# Shaping a nanobody against isoquinoline 1-oxidoreductase

The starting design is a 122-residue nanobody with no reliably modelled position on its target, the alpha subunit of isoquinoline 1-oxidoreductase from Caulobacter vibrioides. All structures and outcomes here are computed predictions rather than measurements.

Target sequence: MAFNLTVNGESRIADVDGDTPLLWVLRDTLGLVGTKYGCGAALCGACTVHLDGVPVRACVTPISGVGEQKVTTIEGVGKTTVGAKVQAAWKAVDTPQCGYCQAGQIMSATALLATTPKPTDEEIDAAMNGNLCRCATYIRIKKAIKVAAGLEKA

Starting nanobody: QVQLQESGGGLVQPGGSLRLSCSASGSDFYAGRMGWYRQALGKQRELVANIDYYGDAEYIDSVKGRFTISRDNAKNMVYLQMNSLKPEDTAVYFCNARLIMRDGRYRAEEYWGQGTQVTVSS

Here is the predicted structure of the unmutated complex.
């Protein structure tokens, strides 16, 4: 079945079964490989993307459920004002170590700062709780969020 | 159980103002795209305004410049400030939202409030 999507501001067509996870549509059908496979069960956050700005787990979101909502991935989040600030802060703090979890971390952080421009430590922890990182970069991730919010300097 | 609750409707004179509020309550979720629809007597329900999680708003032409939609994502609230009200704005106004579970599992469901009456007459 052909599904019309808006991804990062561009119209795309995916001819797949409606039960196909959005993650596989993005990676395999559309070639947008910045969104990563982790656990496949919405536990780790590696597959986080935005639907109309809301952070969702692409590994458990069927393509049939997207509808007319705008999909934003790590490839496009930098076009938003908040996303650009988050990405700049990630670079300034030298946050990435292994790199694999960072797309999901950036997407979750961007969604937080879009709604909570000056987050407390507790708000940061709550928003980022579902994003696991094997490289133990959480201290740098938290600092990068504060830098993006203007609460700290890199 | 998810519920949308509108408030702020009422009777107002032409040229007056009203502010509608809608809260989304229930289980642990993000409120995604939220919006206001209206239905006048004998007509089909029509979109008035919507707003995404980033705060980007869209309006129908007949309310541009007079109505302002805004949201508070921390409280799962959406608001419609209605200024310069006209008799043709008389309708039942419905809050609409798409909700995403906080664990990131998307549920393809739209939720609607019960509606609040707005009447603009002399």
């Amino acid at each position: 079945m052909a599904f019309n999507l808006t991804v990062n501001g561009e119209s795309r067509i995916a001819d797949v079964d409606g039960d196909t996870p959005l993650l596989w549509v993005l990676r395999d059908t559309l070639g947008l490989v910045g969104t990563k496979y982790g656990c496949g069960a919405a536990l780790c956050g590696a597959c986080t993307v935005h639907l109309d700005g809301v952070p969702v787990r692409a590994c458990v979101t069927p393509i049939s459920g997207v509808g007319e909502q705008k999909v934003t991935t790590i490839e496009g989040v930098g076009k938003t004002t908040v996303g650009a600030k988050v990405q700049a802060a990630w670079k300034a703090v030298d946050t990435p170590q292994c790199g694999y979890c960072q797309a999901g971390q950036i997407m979750s952080a961007t969604a937080l700062l879009a709604t909570t421009p000056k987050p407390t430590d507790e708000e940061i922890d709550a928003a980022m709780n579902g994003n696991l990182c094997r490289c133990a970069t959480y201290i740098r991730i938290k600092k990068a969020i504060k830098v993006a919010a203007g609460l700290e300097k890199a | 159980q998810v519920q949308l609750q509108e408030s702020g409707g009422g009777l107002v004179q032409p040229g007056g103002s009203l502010r509608l509020s809608c809260s989304a309550s229930g289980s642990d979720f993000y409120a995604g795209r939220m919006g206001w629809y209206r239905q006048a007597l004998g007509k089909q329900r029509e979109l008035v305004a919507n707003i995404d999680y980033y705060g980007d708003a869209e309006y129908i032409d007949s309310v541009k410049g007079r109505f302002t939609i805004s949201r508070d994502n921390a409280k799962n609230m959406v608001y419609l400030q209605m200024n310069s009200l006209k008799p043709e704005d008389t309708a039942v106004y419905f809050c609409n939202a798409r909700l995403i579970m906080r664990d990131g599992r998307y549920r393809a469901e739209e939720y609607w409030g019960q509606g609040t009456q707005v009447t603009v007459s002399s």

Residues are numbered sequentially along each chain, not by an antibody scheme. Each mutant is made from, and compared with, the best design so far, called the current lead.

## 1. R33W + G104A

Binder Arg33 in CDR1 becomes tryptophan, and Gly104 in CDR3 becomes alanine. Neither original residue has dependable contacts.

Relative to the current lead, the pair weakens the predicted interaction. The mutant's placement is also uncertain, so contacts cannot explain the decline. The starting design stays.

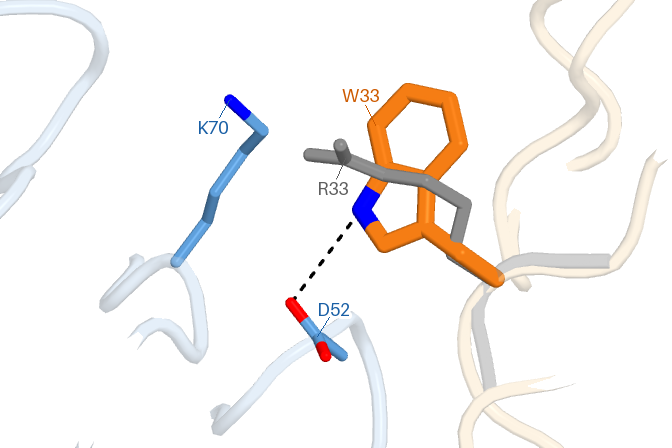
R33W near target Asp52 and Lys70, with the old binder laid onto the new pose (old side chain gray, new orange, target blue). Throughout, dashed lines are the polar contacts of just the one model drawn; the text counts only contacts that most of the models share.

## 2. R33P

Binder Arg33, still without defined partners, changes alone to proline.

In the calculation, this substitution hurts binding and is dropped. No trustworthy pose emerges. Proline removes a positive charge and restricts the backbone, and either could matter.

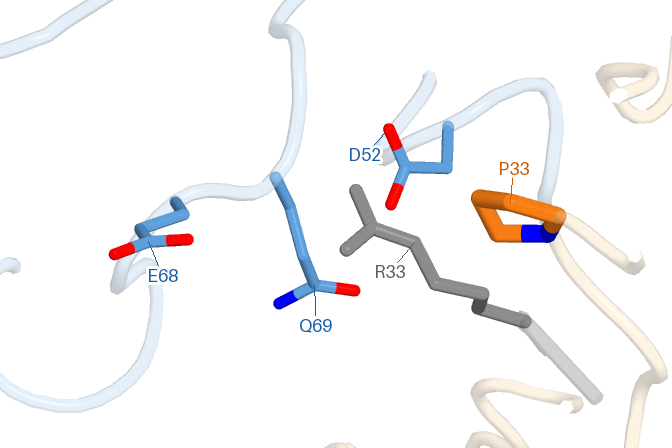
R33P with target Asp52, Glu68 and Gln69.

## 3. Y106V + A108S

In CDR3, binder Tyr106 becomes valine and Ala108 becomes serine. Neither has an established contact beforehand.

The mutant's predicted affinity is higher, and it becomes the current lead. A defined pose appears: Val106 rests against target Val56 and Thr61 and forms a backbone-to-backbone hydrogen bond with Val60, while Ser108 hydrogen-bonds to target Gln69. A compact hydrophobe and a small hydroxyl plausibly suit these neighbouring sites, although their contributions are not separated here.

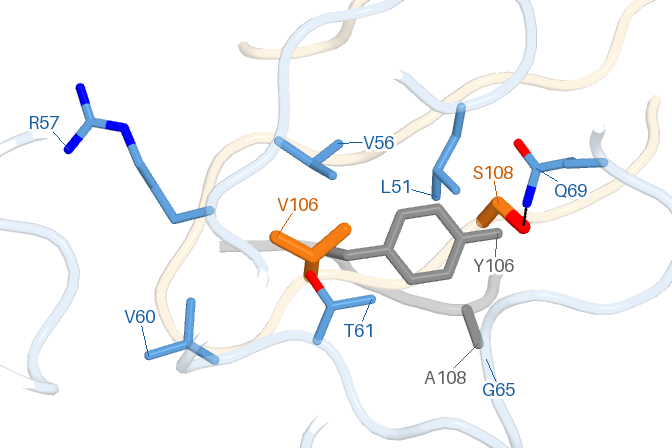
Y106V + A108S with target residues including Val56, Val60, Thr61 and Gln69.

## 4. Y30W + Y54P

Binder Tyr30, in CDR1, lies against target Val54 and Pro55. Binder Tyr54, in CDR2, hydrogen-bonds to target His50 and contacts it, Gly53 and Thr80. They become tryptophan and proline, respectively.

With both substitutions, binding is expected to be far poorer. The defined pose disappears, and the current lead stands. Proline may leave the His50 site unfilled or distort CDR2, but the larger ring at position 30 could also interfere.

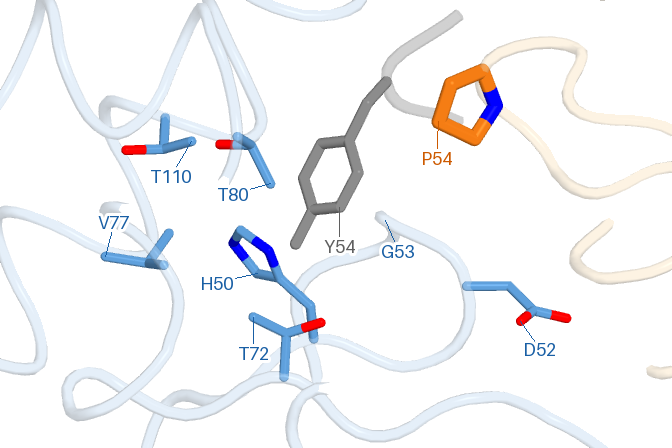
Y54P with target residues including His50, Gly53 and Thr80.

## 5. D52R + Y54W

Binder Asp52, in CDR2, touches the target's own Asp52 and changes to arginine. Binder Tyr54, beside target His50, changes to tryptophan.

The predicted verdict is much worse binding, and the pair is discarded. The model no longer places the nanobody reliably. Although arginine could in principle complement the target's aspartate, both replacements are bulky and may crowd CDR2.

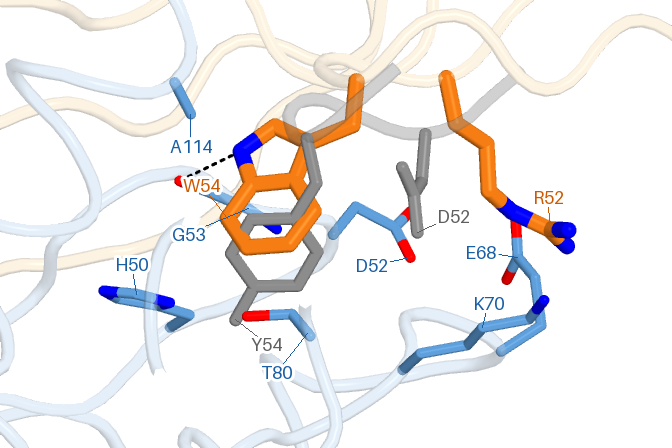
D52R + Y54W with target residues including His50, Asp52, Gly53 and Thr80.

## 6. D52N + G104K

Binder Asp52, against target Asp52, becomes neutral asparagine. Binder Gly104, which only grazes target Val60, becomes lysine.

Together they make the modelled interaction weaker, so neither is kept. Both positions retain their contacts, and binder Arg33 no longer sits near the like-charged target Lys70. The contacts therefore offer no clear explanation.

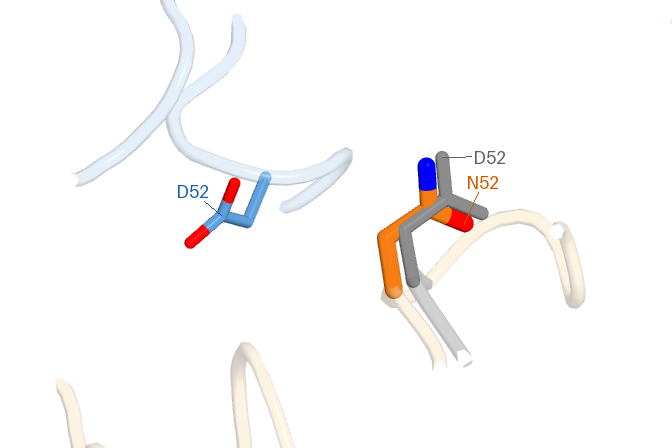
D52N beside target Asp52.

## 7. S108L

Binder Ser108, hydrogen-bonded to target Gln69, changes to leucine.

The substitution is predicted to hurt binding, so serine stays. Leucine touches Gln69, but its side chain cannot hydrogen-bond. That polar link probably matters more than added hydrophobic surface, especially since the decline comes even though binder Arg33 is no longer close to target Lys70.

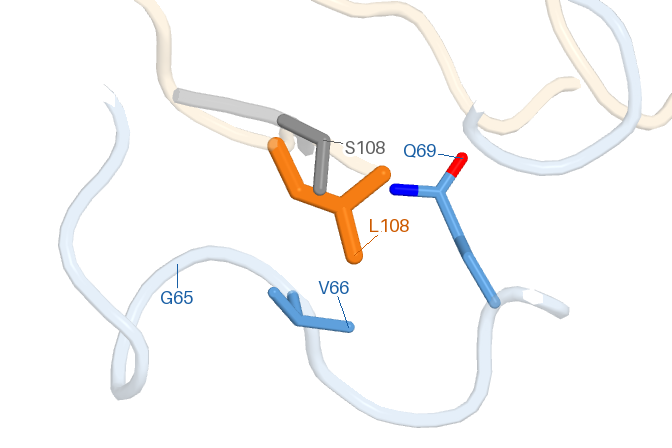
S108L with target Gly65, Val66 and Gln69.

## 8. Y53G + V106Y

Binder Tyr53, in CDR2, contacts target Gly53, Val54 and Ala114, hydrogen-bonds to Thr115, and pairs its backbone with that of target Asp52. It becomes glycine. Binder Val106, beside target Val56, Val60 and Thr61, reverts to tyrosine.

This mutant's computed affinity is lower, and the current lead remains. Binder Gly53 keeps only the backbone bond. Tyr106 touches target Val56, Arg57 and Val60, but loses Thr61 and the backbone bond to Val60. Either the missing ring or the disturbed CDR3 pairing could be responsible.

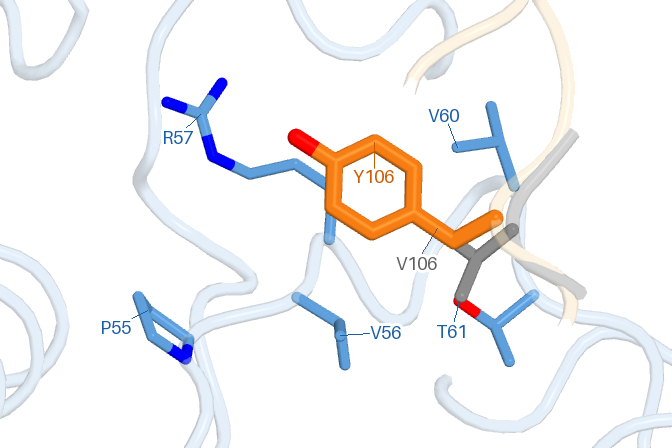
V106Y with target Pro55, Val56, Arg57, Val60 and Thr61.

## 9. R102Q + R105F

In CDR3, binder Arg102 has no persistent partner, while Arg105 forms a salt bridge with target Asp19 and leans on Pro62. They become glutamine and phenylalanine, respectively.

With these substitutions, binding is expected to be better, and both are carried forward. Gln102 hydrogen-bonds to the backbone of target Pro55 and contacts Val56, while Phe105 lies against target Val60. Elsewhere, binder Tyr54 gains a hydrogen bond to target Thr72, and binder Ile100 leaves target Val56. Uncharged side chains seem to suit this largely nonpolar patch well enough to offset the lost salt bridge.

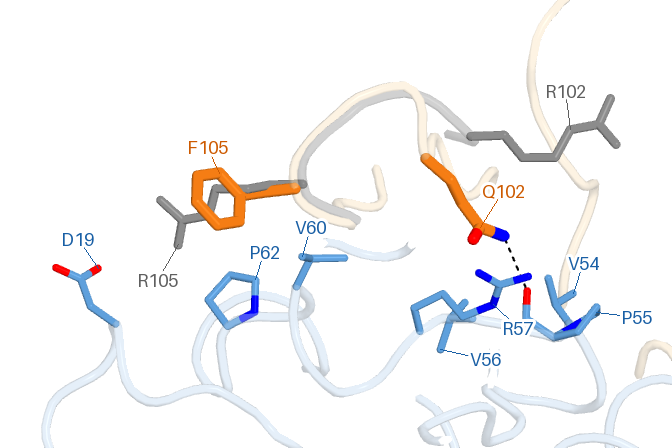
R102Q + R105F with target residues including Asp19, Pro55, Val56, Val60 and Pro62.

## 10. Y54L

Binder Tyr54 now hydrogen-bonds to target His50 and Thr72 and rests among His50, Gly53 and Thr80. It changes to leucine.

The computed verdict is improved binding, making this the current lead. Leucine gives up the hydrogen bonds, keeps the other contacts and adds Thr110 on a target helix. Neighbouring binder Tyr53 gains target Pro55 and Ala111. The smaller, branched side chain probably lets CDR2 seat more closely.

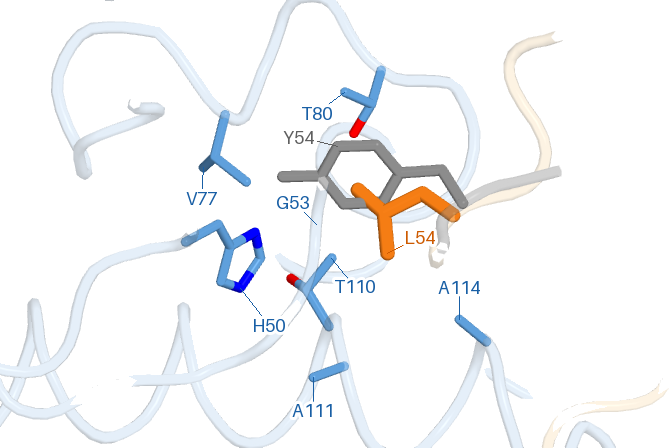
Y54L with target residues including His50, Gly53, Thr80 and Thr110.

## 11. Y53F + F105R

Binder Tyr53, which spans target Gly53 to Pro55, touches Ala111 and hydrogen-bonds to Thr115, becomes phenylalanine. Binder Phe105, against target Val60, reverts to arginine.

Relative to the current lead, the predicted interaction is far weaker, and the pair is set aside. Phe53 loses Thr115 and Pro55 but gains Ala114. Arg105 finds no lasting partner, not even its former salt bridge. Binder Gln102 loses its contacts and Tyr30 leaves target Pro55, while binder Ile100 and Met101 pick up target Gln69 and Val56, respectively. This suggests an unfavourable rearrangement of CDR3, though either substitution might cause it.

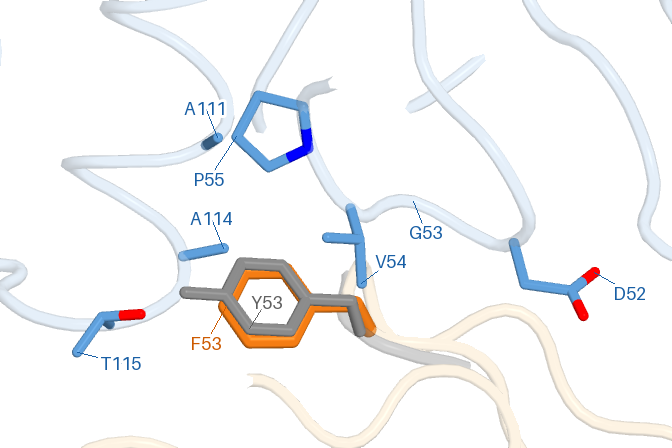
Y53F with target residues including Pro55, Ala111, Ala114 and Thr115.

## 12. A31I + L54Y

Binder Ala31, in CDR1, just brushes target Val54 and becomes isoleucine. Binder Leu54, in the site between target His50 and Thr110, returns to tyrosine.

The model indicates that this hurts binding, so the current lead is retained. Ile31 adds no real contact. Tyr54 regains the His50 hydrogen bond but loses Thr110, and binder Tyr53 loses target Pro55 and Ala111. This undoes the packing gained in mutant 10, making the reversion the likelier cause.

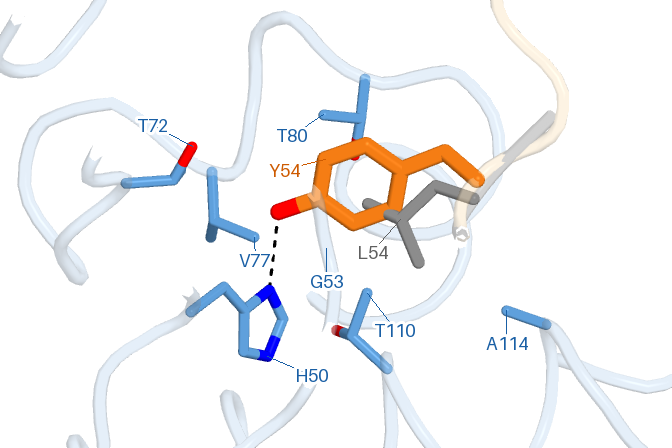
L54Y with target residues including His50, Gly53, Thr80 and Thr110.

## 13. R33D + I100V

Binder Arg33 forms a salt bridge with target Asp52 while lying near the positive Lys70. It becomes aspartate. Binder Ile100, in CDR3 against target Val54, shortens to valine.

The mutant's predicted affinity is lower, and it is not adopted. Asp33 bridges to Lys70 and makes a backbone hydrogen bond with target Asp52, but now faces that residue's like charge. Val100 still touches Val54. New polar links include a salt bridge from binder Arg98 to target Asp52, yet binder Tyr30 and Tyr53 both lose target Pro55. The reversal seems to trade one repulsion for another, and the lost packing may decide the result.

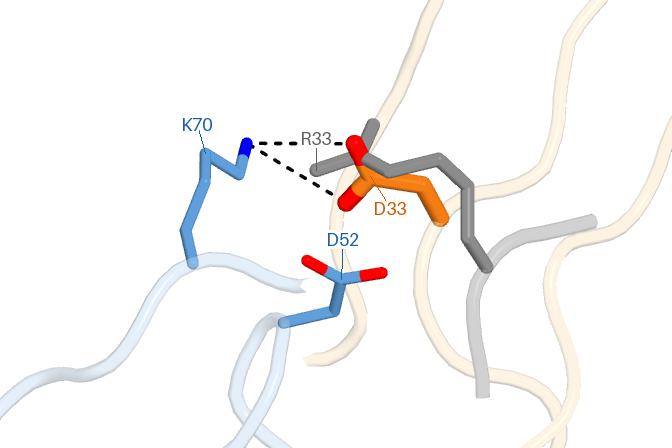
R33D with target Asp52 and Lys70.

## 14. G32M + R33H

Binder Gly32, in slight contact with target Val54, becomes methionine. Binder Arg33, the partner of target Asp52, becomes histidine.

With this pair, binding is expected to be far poorer, and the current lead is unchanged. No dependable pose remains. Methionine may crowd CDR1 or change its shape, while mostly neutral histidine is a poor replacement in a salt bridge.

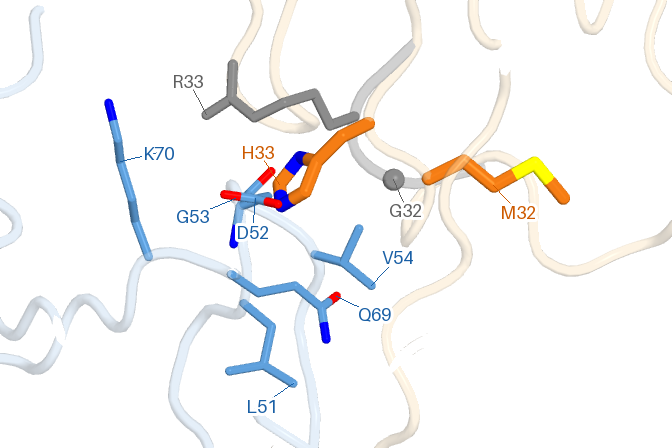
G32M + R33H laid onto the earlier design's pose, with target residues including Asp52, Val54 and Lys70.

## 15. Y53F

Binder Tyr53, whose hydroxyl reaches target Thr115, changes alone to phenylalanine.

The predicted verdict is roughly unchanged binding, and tyrosine stays. Phe53 keeps the backbone bond to target Asp52 and contacts with Gly53, Val54 and Ala111, exchanging Pro55 for Ala114. The lost hydroxyl appears dispensable, so the large decline in mutant 11 probably comes from F105R, alone or in that combination.

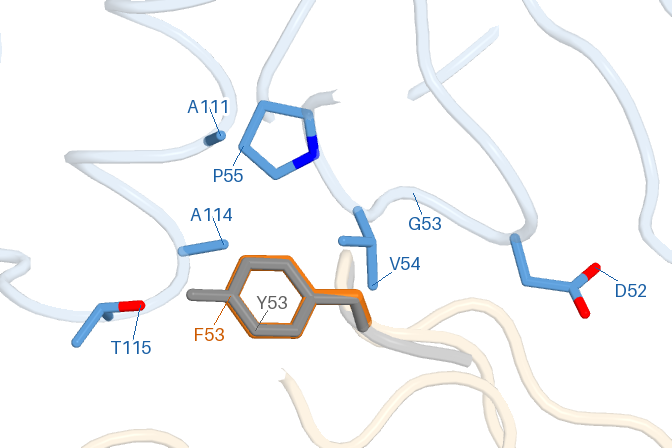
Y53F with target residues including Asp52, Gly53, Val54, Ala111 and Thr115.

## The resulting design

The best design is mutant 10, carrying Y54L + R102Q + R105F + Y106V + A108S. Its predicted binding is far better than that of the starting design, although the modelled interface is only moderately certain.

Final nanobody: QVQLQESGGGLVQPGGSLRLSCSASGSDFYAGRMGWYRQALGKQRELVANIDYLGDAEYIDSVKGRFTISRDNAKNMVYLQMNSLKPEDTAVYFCNARLIMQDGFVRSEEYWGQGTQVTVSS

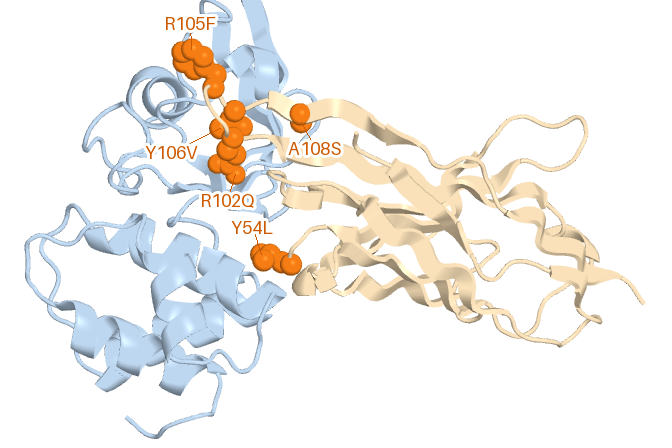
The final complex, with the target pale blue, the binder pale orange and side chains that differ from the start as orange spheres.

## What the target wants

The predictions favor close, mostly nonpolar coverage of the target from His50 to Thr61 and of the nearby helix. In CDR2, they favor leucine at binder position 54, between target His50 and Thr110, and an aromatic ring at 53, with or without a hydroxyl.

In CDR3, they favor phenylalanine at 105 against target Val60, a compact valine at 106 with its backbone paired to Val60, and serine at 108 to hydrogen-bond with target Gln69. Glutamine at 102 reaches the backbone of target Pro55, though its benefit is seen only together with Phe105.

Binder Tyr30 and Ile100 cover target Val54, while binder Arg33 and Glu58 form salt bridges with target Asp52 and Lys70, respectively. Every mutant replacing Arg33 fares worse, although most carry a second substitution.

The predictions argue against proline at 33, leucine at 108 and a return to arginine at 105. Less certainly, because they come in pairs, they discourage proline or tryptophan at 54 and added bulk at 30, 32 and 52. At this site, an extra hydrogen bond or salt bridge does not appear to repay the loss of close packing.